# Mutating a nanobody against a Rhodanobacter DUF1653 protein

The target was a DUF1653 domain-containing protein from Rhodanobacter.

Target sequence: MQPTAGIYRHYKGQRYRVLGTAHHSETMEPLVVYQALYGDHGLWVRPAAMFSETIELDGEPIARFALEQAEPDPAEPGPTGLASNDPHA

Starting nanobody, numbered sequentially rather than by an antibody scheme: QLQLVESGGGLVQAGGSLRLSCTASGRTLVMGWFRQGPGKEREFVALIIWSDGRTYYADSVKGRFTISRDNAKNTLYLQMNSLKSEDTAVYYCAAIPISSKEEEGEAYWGKGTRVTVSS

All structures and binding outcomes below were computed, not measured.

## Round 1: Y56A and I96Y

With Y56A in CDR2 and I96Y in CDR3, predicted affinity fell below that of the starting design. Alanine kept contact with target P74 and A75 but lost G20 and a hydrogen bond to the T21 backbone. Binder I96 had rested against target L43, W44 and V45, whereas the larger tyrosine reached only V45. The nanobody also shifted, and either mutation could have been responsible.

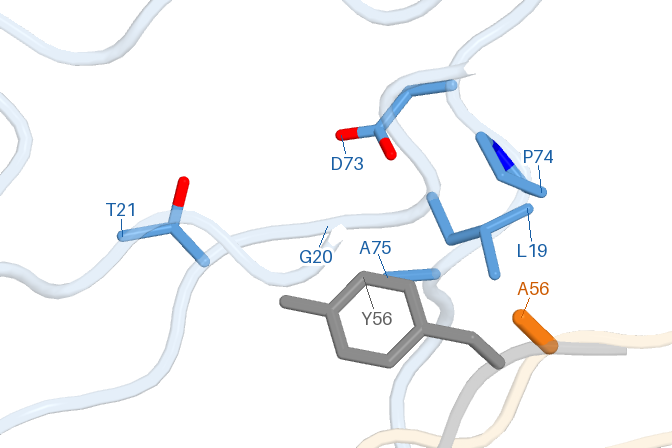
Y56A beside target G20, T21, P74 and A75, with the old side chain gray, the new one orange and target residues blue. Throughout, dashed lines are the polar contacts of just the one model drawn; the description keeps to bonds found in a majority of the models.

## Round 2: L29K and E104V

Combining L29K in CDR1 with E104V in CDR3 was computed to be highly unfavorable. Binder L29 had leaned on target H24, while binder E104 had hydrogen-bonded to target Y34 and formed a salt bridge with R46. Valine can make neither polar interaction, but the variant could not be placed reliably, leaving the cause uncertain.

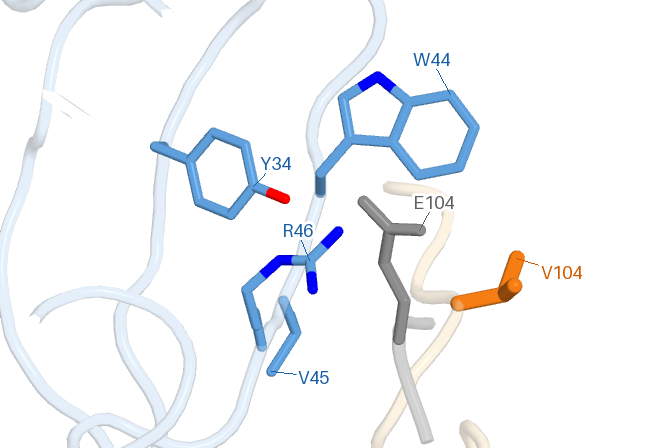
E104V near target Y34, W44 and R46.

## Round 3: E104T and E106R

The CDR3 mutations E104T and E106R left predicted affinity essentially unchanged. Both positions still touched target W44. Threonine gave up the bonds to target Y34 and R46, while arginine removed a negative charge near target D40. Either loss and relief offset each other, or neither mattered much. The starting design remained the current lead.

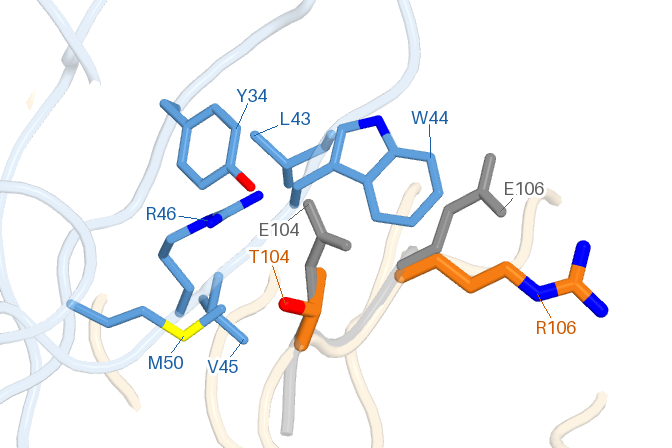
E104T and E106R around target Y34, W44 and R46.

## Round 4: L47Q and S99Q

Predicted affinity fell sharply with L47Q, at the foot of CDR2, and S99Q in CDR3. In the current lead, L47 lay against target V33, and the binder's S99 backbone bonded to target H24. No dependable binding mode emerged. Burying a polar amide beside valine may have been costly, although S99Q could also have contributed.

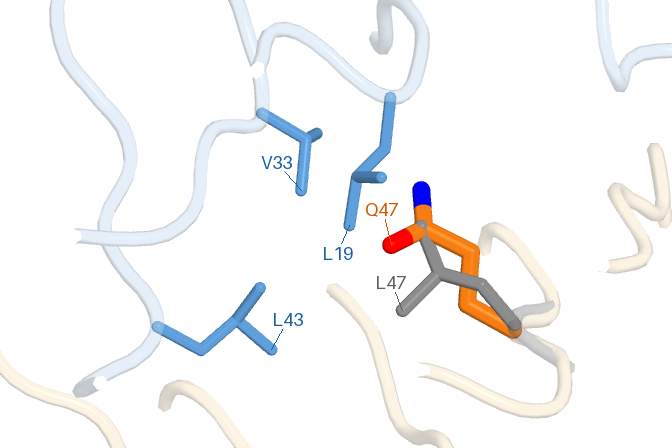
L47Q near target L19, V33 and L43, with the variant superimposed on the earlier pose.

## Round 5: L47H and E104R

A variant carrying L47H and E104R was predicted to bind far worse. Its placement was too uncertain to define new contacts. Judging from the old ones, histidine would bring a polar ring to target V33, and arginine would turn an attraction to target R46 into repulsion.

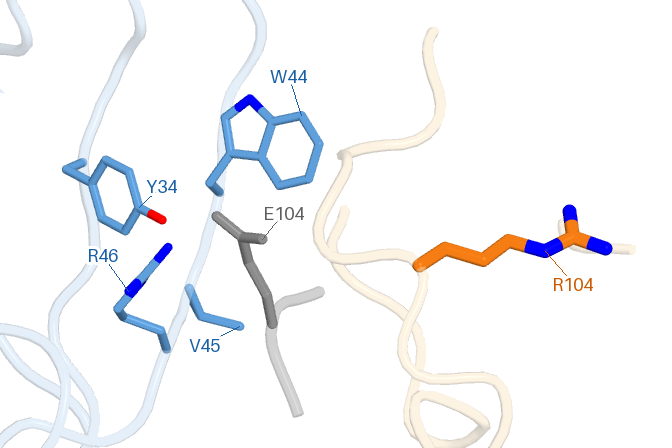
E104R near target Y34, W44 and R46, with the variant overlaid on the earlier pose.

## Round 6: L29S and I98D

The modelled interface deteriorated with L29S and the CDR3 mutation I98D. The small serine lost leucine's contact with target H24. Aspartate hydrogen-bonded to target S25, in a stretch that isoleucine had only grazed. That bond may have been too little to repay the lost packing, or the cost of bringing an acid toward target E26.

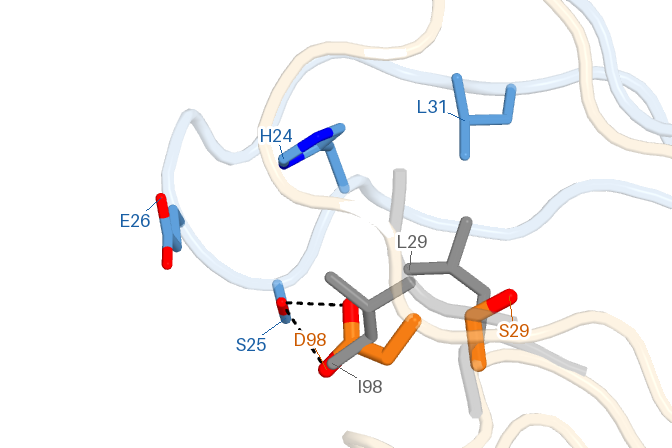
I98D and L29S beside target H24, S25, E26 and L31.

## Round 7: I98K and E103I

Introducing I98K and E103I into CDR3 was computed to be roughly neutral. Lysine settled against target S25, and isoleucine covered target P47 and M50, where glutamate had merely brushed P47. However, neighboring binder E104 lost its hold on target Y34 and W44, possibly cancelling the added packing. Neither mutation was kept.

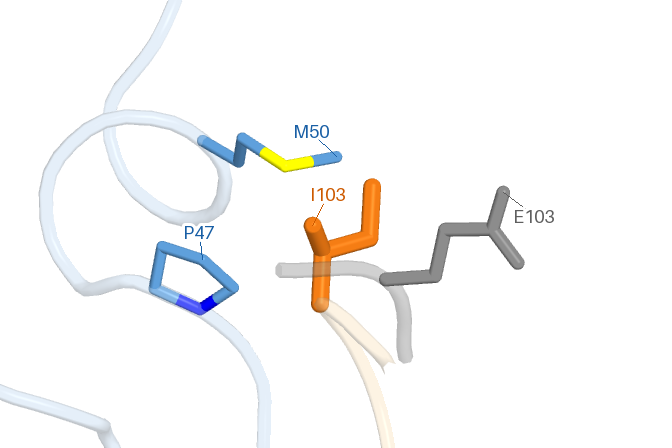
E103I next to target P47 and M50.

## Round 8: R54Y and E106V

Pairing R54Y in CDR2 with E106V lowered predicted affinity. Arginine had hydrogen-bonded to the target T21 backbone, but tyrosine found no stable partner. Binder Y56 and Y57 also lost their hydrogen bonds to target T21 and P74, respectively. Valine preserved contact with target W44 and removed the charge near D40, so the disturbance around CDR2 seemed the likelier cause.

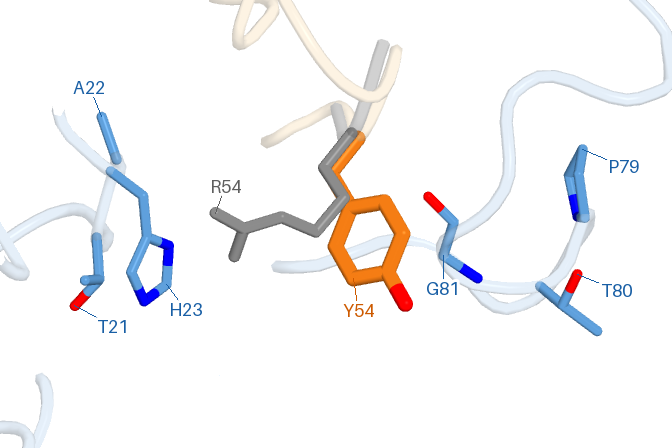
R54Y near target T21, A22 and H23.

## Round 9: S51N and G105P

With S51N in CDR2 and G105P in CDR3, the modelled interface deteriorated severely. Asparagine turned serine's glancing contacts into a hydrogen bond to the target H23 backbone and packing against S25. Binder G105, however, had paired backbone to backbone with target V45, and that bond disappeared. Proline lacks an amide hydrogen and restricts the main chain, which probably spoiled pairing with this strand.

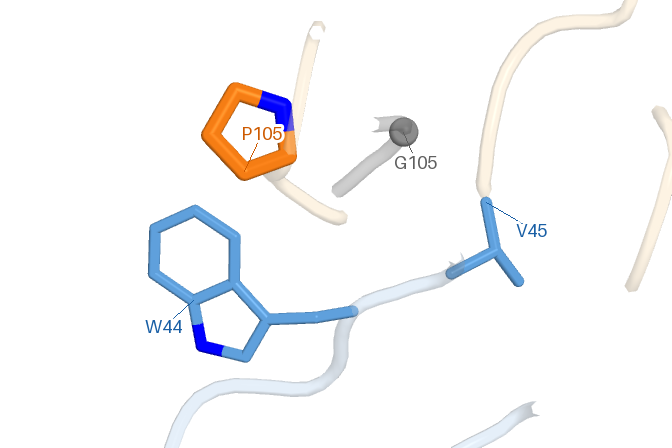
G105P alongside target W44 and V45.

## Round 10: R54Y and I96L

R54Y together with I96L was computed to be unfavorable. Leucine retained isoleucine's contacts with target L43, W44 and V45, although the nanobody shifted. Binder Y54 again lacked a steady partner, and the hydrogen bonds to target T21 and P74 vanished as in round 8. The repetition implicated tyrosine at 54, though it was never tested alone.

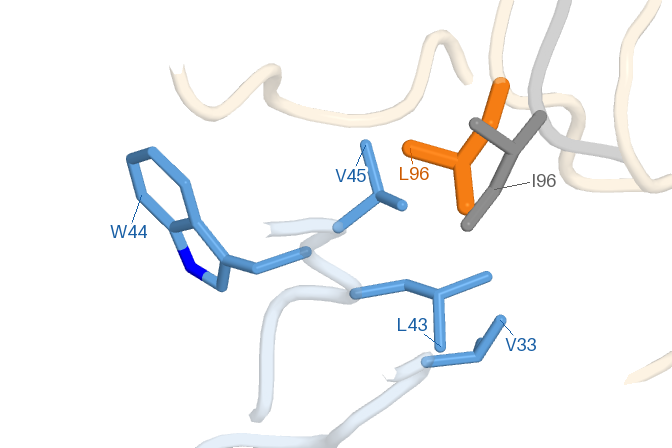
I96L among target V33, L43, W44 and V45.

## Round 11: I49L and Y56F

The nanobody with I49L and Y56F, both in CDR2, was predicted to bind worse. Position 49 still touched target A22. Phenylalanine, lacking tyrosine's hydroxyl, lost the bond to target T21 and exchanged A75 for L19. Binder Y57 also lost its backbone bond to target P74, suggesting that even conservative changes could unsettle this edge of the interface.

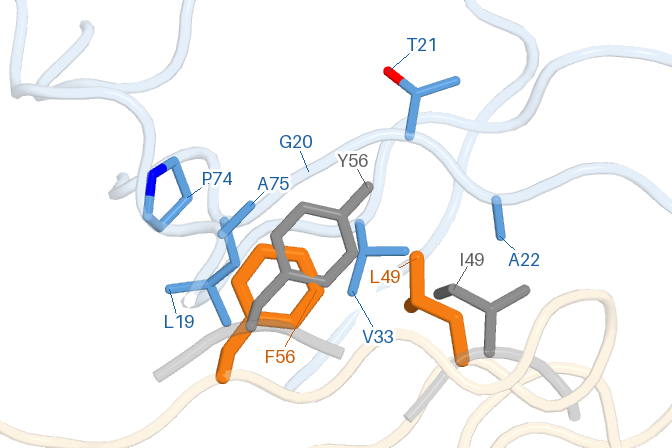
Y56F and I49L near target L19, T21, A22 and P74.

## Round 12: I49H and A94I

I49H and A94I, the latter at the base of CDR3, caused a steep fall in predicted affinity. Binder I49 had sat against target A22, and binder A94 had scarcely reached target L43. Histidine may have been too polar or isoleucine too bulky, but no trustworthy complex was available to decide.

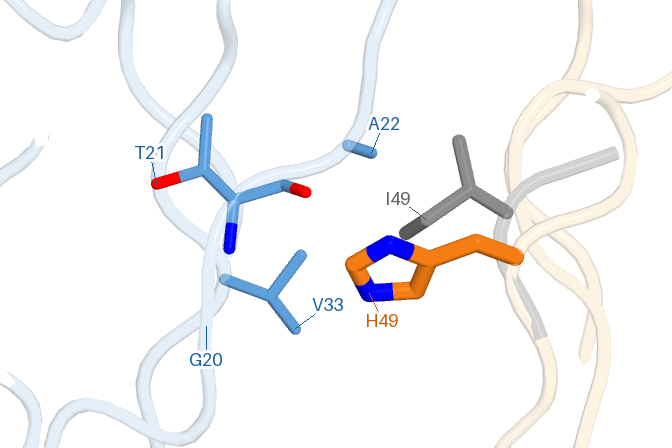
I49H near target G20, T21, A22 and V33.

## Round 13: R54T and Y56L

With R54T and Y56L, predicted affinity rose, and this variant became the current lead. Both positions gave up their hydrogen bonds to target T21. Threonine only skimmed target A75, while leucine kept P74 and A75 and traded G20 for L19, a plausible hydrophobic fit. Elsewhere, the backbone of binder R42 gained a bond to target Q35, while binder L47 left target V33 and binder E104 left target Y34 and W44. These mixed changes did not fully explain the gain.

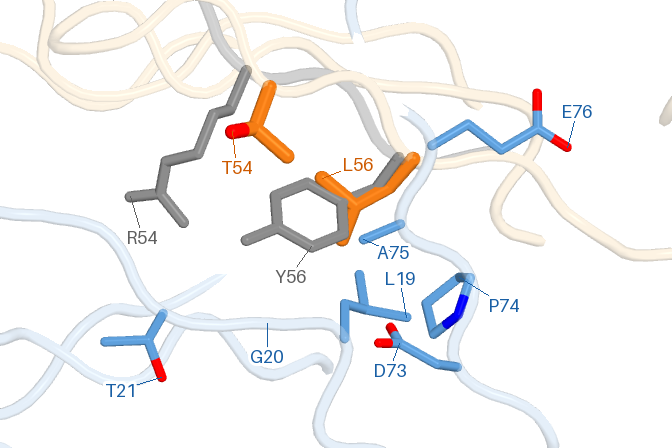
Y56L and R54T around target L19, T21, P74 and A75.

## Round 14: L56Y and G105A

The reversion L56Y, combined with G105A, was predicted to bind about as well as the current lead, which was retained. Tyrosine recovered its bond to target T21, and alanine, unlike proline, preserved backbone pairing with target V45. Binder R27 lost its salt bridge to target E26. The result hinted that T54 contributed to the previous gain, although G105A clouded the comparison.

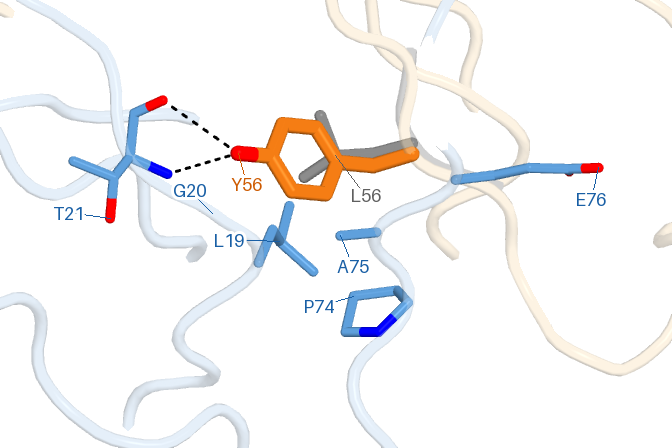
L56Y beside target G20, T21, P74 and A75.

## Round 15: L47E and E104K

L47E with E104K was computed to be strongly unfavorable. In the current lead, L47 touched target L19, and binder E104 paired with target R46. The variant had no reliable pose, but an acid against leucine and a lysine facing arginine would both be expected to oppose binding.

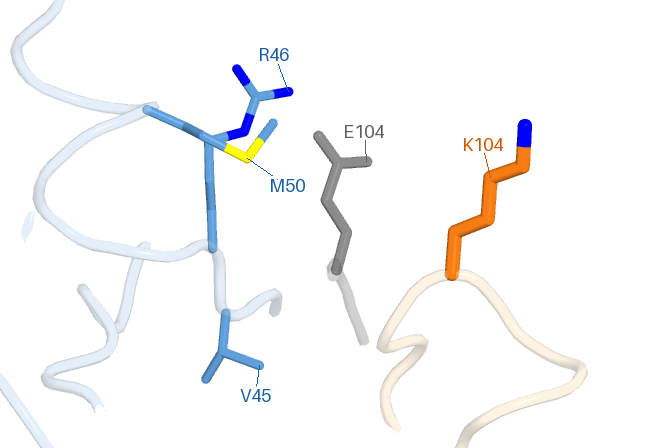
E104K near target V45, R46 and M50, with the variant placed on the earlier pose.

## Round 16: S99T and E102D

The modelled interface improved with the CDR3 mutations S99T and E102D, and both were kept. Threonine maintained serine's backbone hydrogen bond to target H24. Binder E102 had lacked a stable contact, whereas D102 bonded through its backbone to target E29, despite their like charges. Binder K101 also gained contact with target T27. The pair may have seated the loop better, but neither mutation could be credited alone.

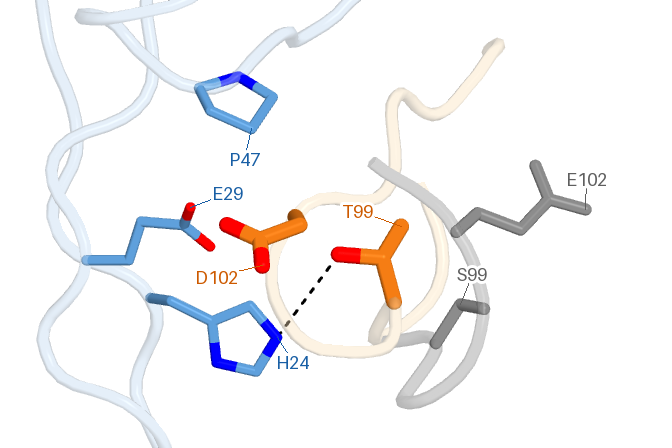
E102D and S99T near target H24, E29 and P47, with the old binder superimposed on the new pose.

## The resulting design

The best design carried R54T, Y56L, S99T and E102D. Its interface was modelled with confidence, and it was predicted to bind far better than the starting nanobody.

Final sequence: QLQLVESGGGLVQAGGSLRLSCTASGRTLVMGWFRQGPGKEREFVALIIWSDGTTLYADSVKGRFTISRDNAKNTLYLQMNSLKSEDTAVYYCAAIPITSKDEEGEAYWGKGTRVTVSS

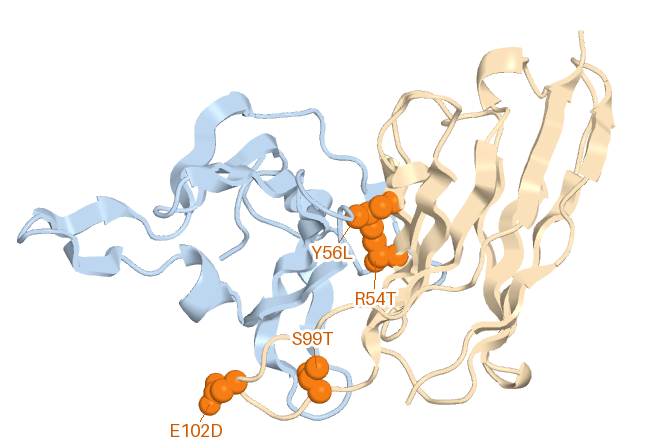
The whole final complex, with the target pale blue, the binder pale orange and side chains that differ from the start as orange spheres.

## What the predictions favored

The predictions favored a binder that paired with the target's L43–V45 strand through the backbones of G105 and A107, with binder F34, I96 and W109 supplying nonpolar packing. Binder V30, F44 and I49 covered target V33, L19 and A22, respectively. Leucine suited binder position 29, beside target H24, and position 47, although the latter made no steady contact in the final model.

In CDR2, a compact threonine at 54 was favored, with leucine or tyrosine at 56 against target P74 and A75. In CDR3, T99 and D102 were favored together, both bonding through their backbones. Binder E104 complemented target R46, though threonine was tolerated alongside E106R.

Changes to avoid were proline at 105, tyrosine at 54, alanine or phenylalanine at 56, positive charge at 104, and polar replacements at 29, 47 or 49. Each was tested with a second mutation, so these remained inferences. Overall, the predictions favored intact backbone pairing and nonpolar packing over simply adding side-chain hydrogen bonds.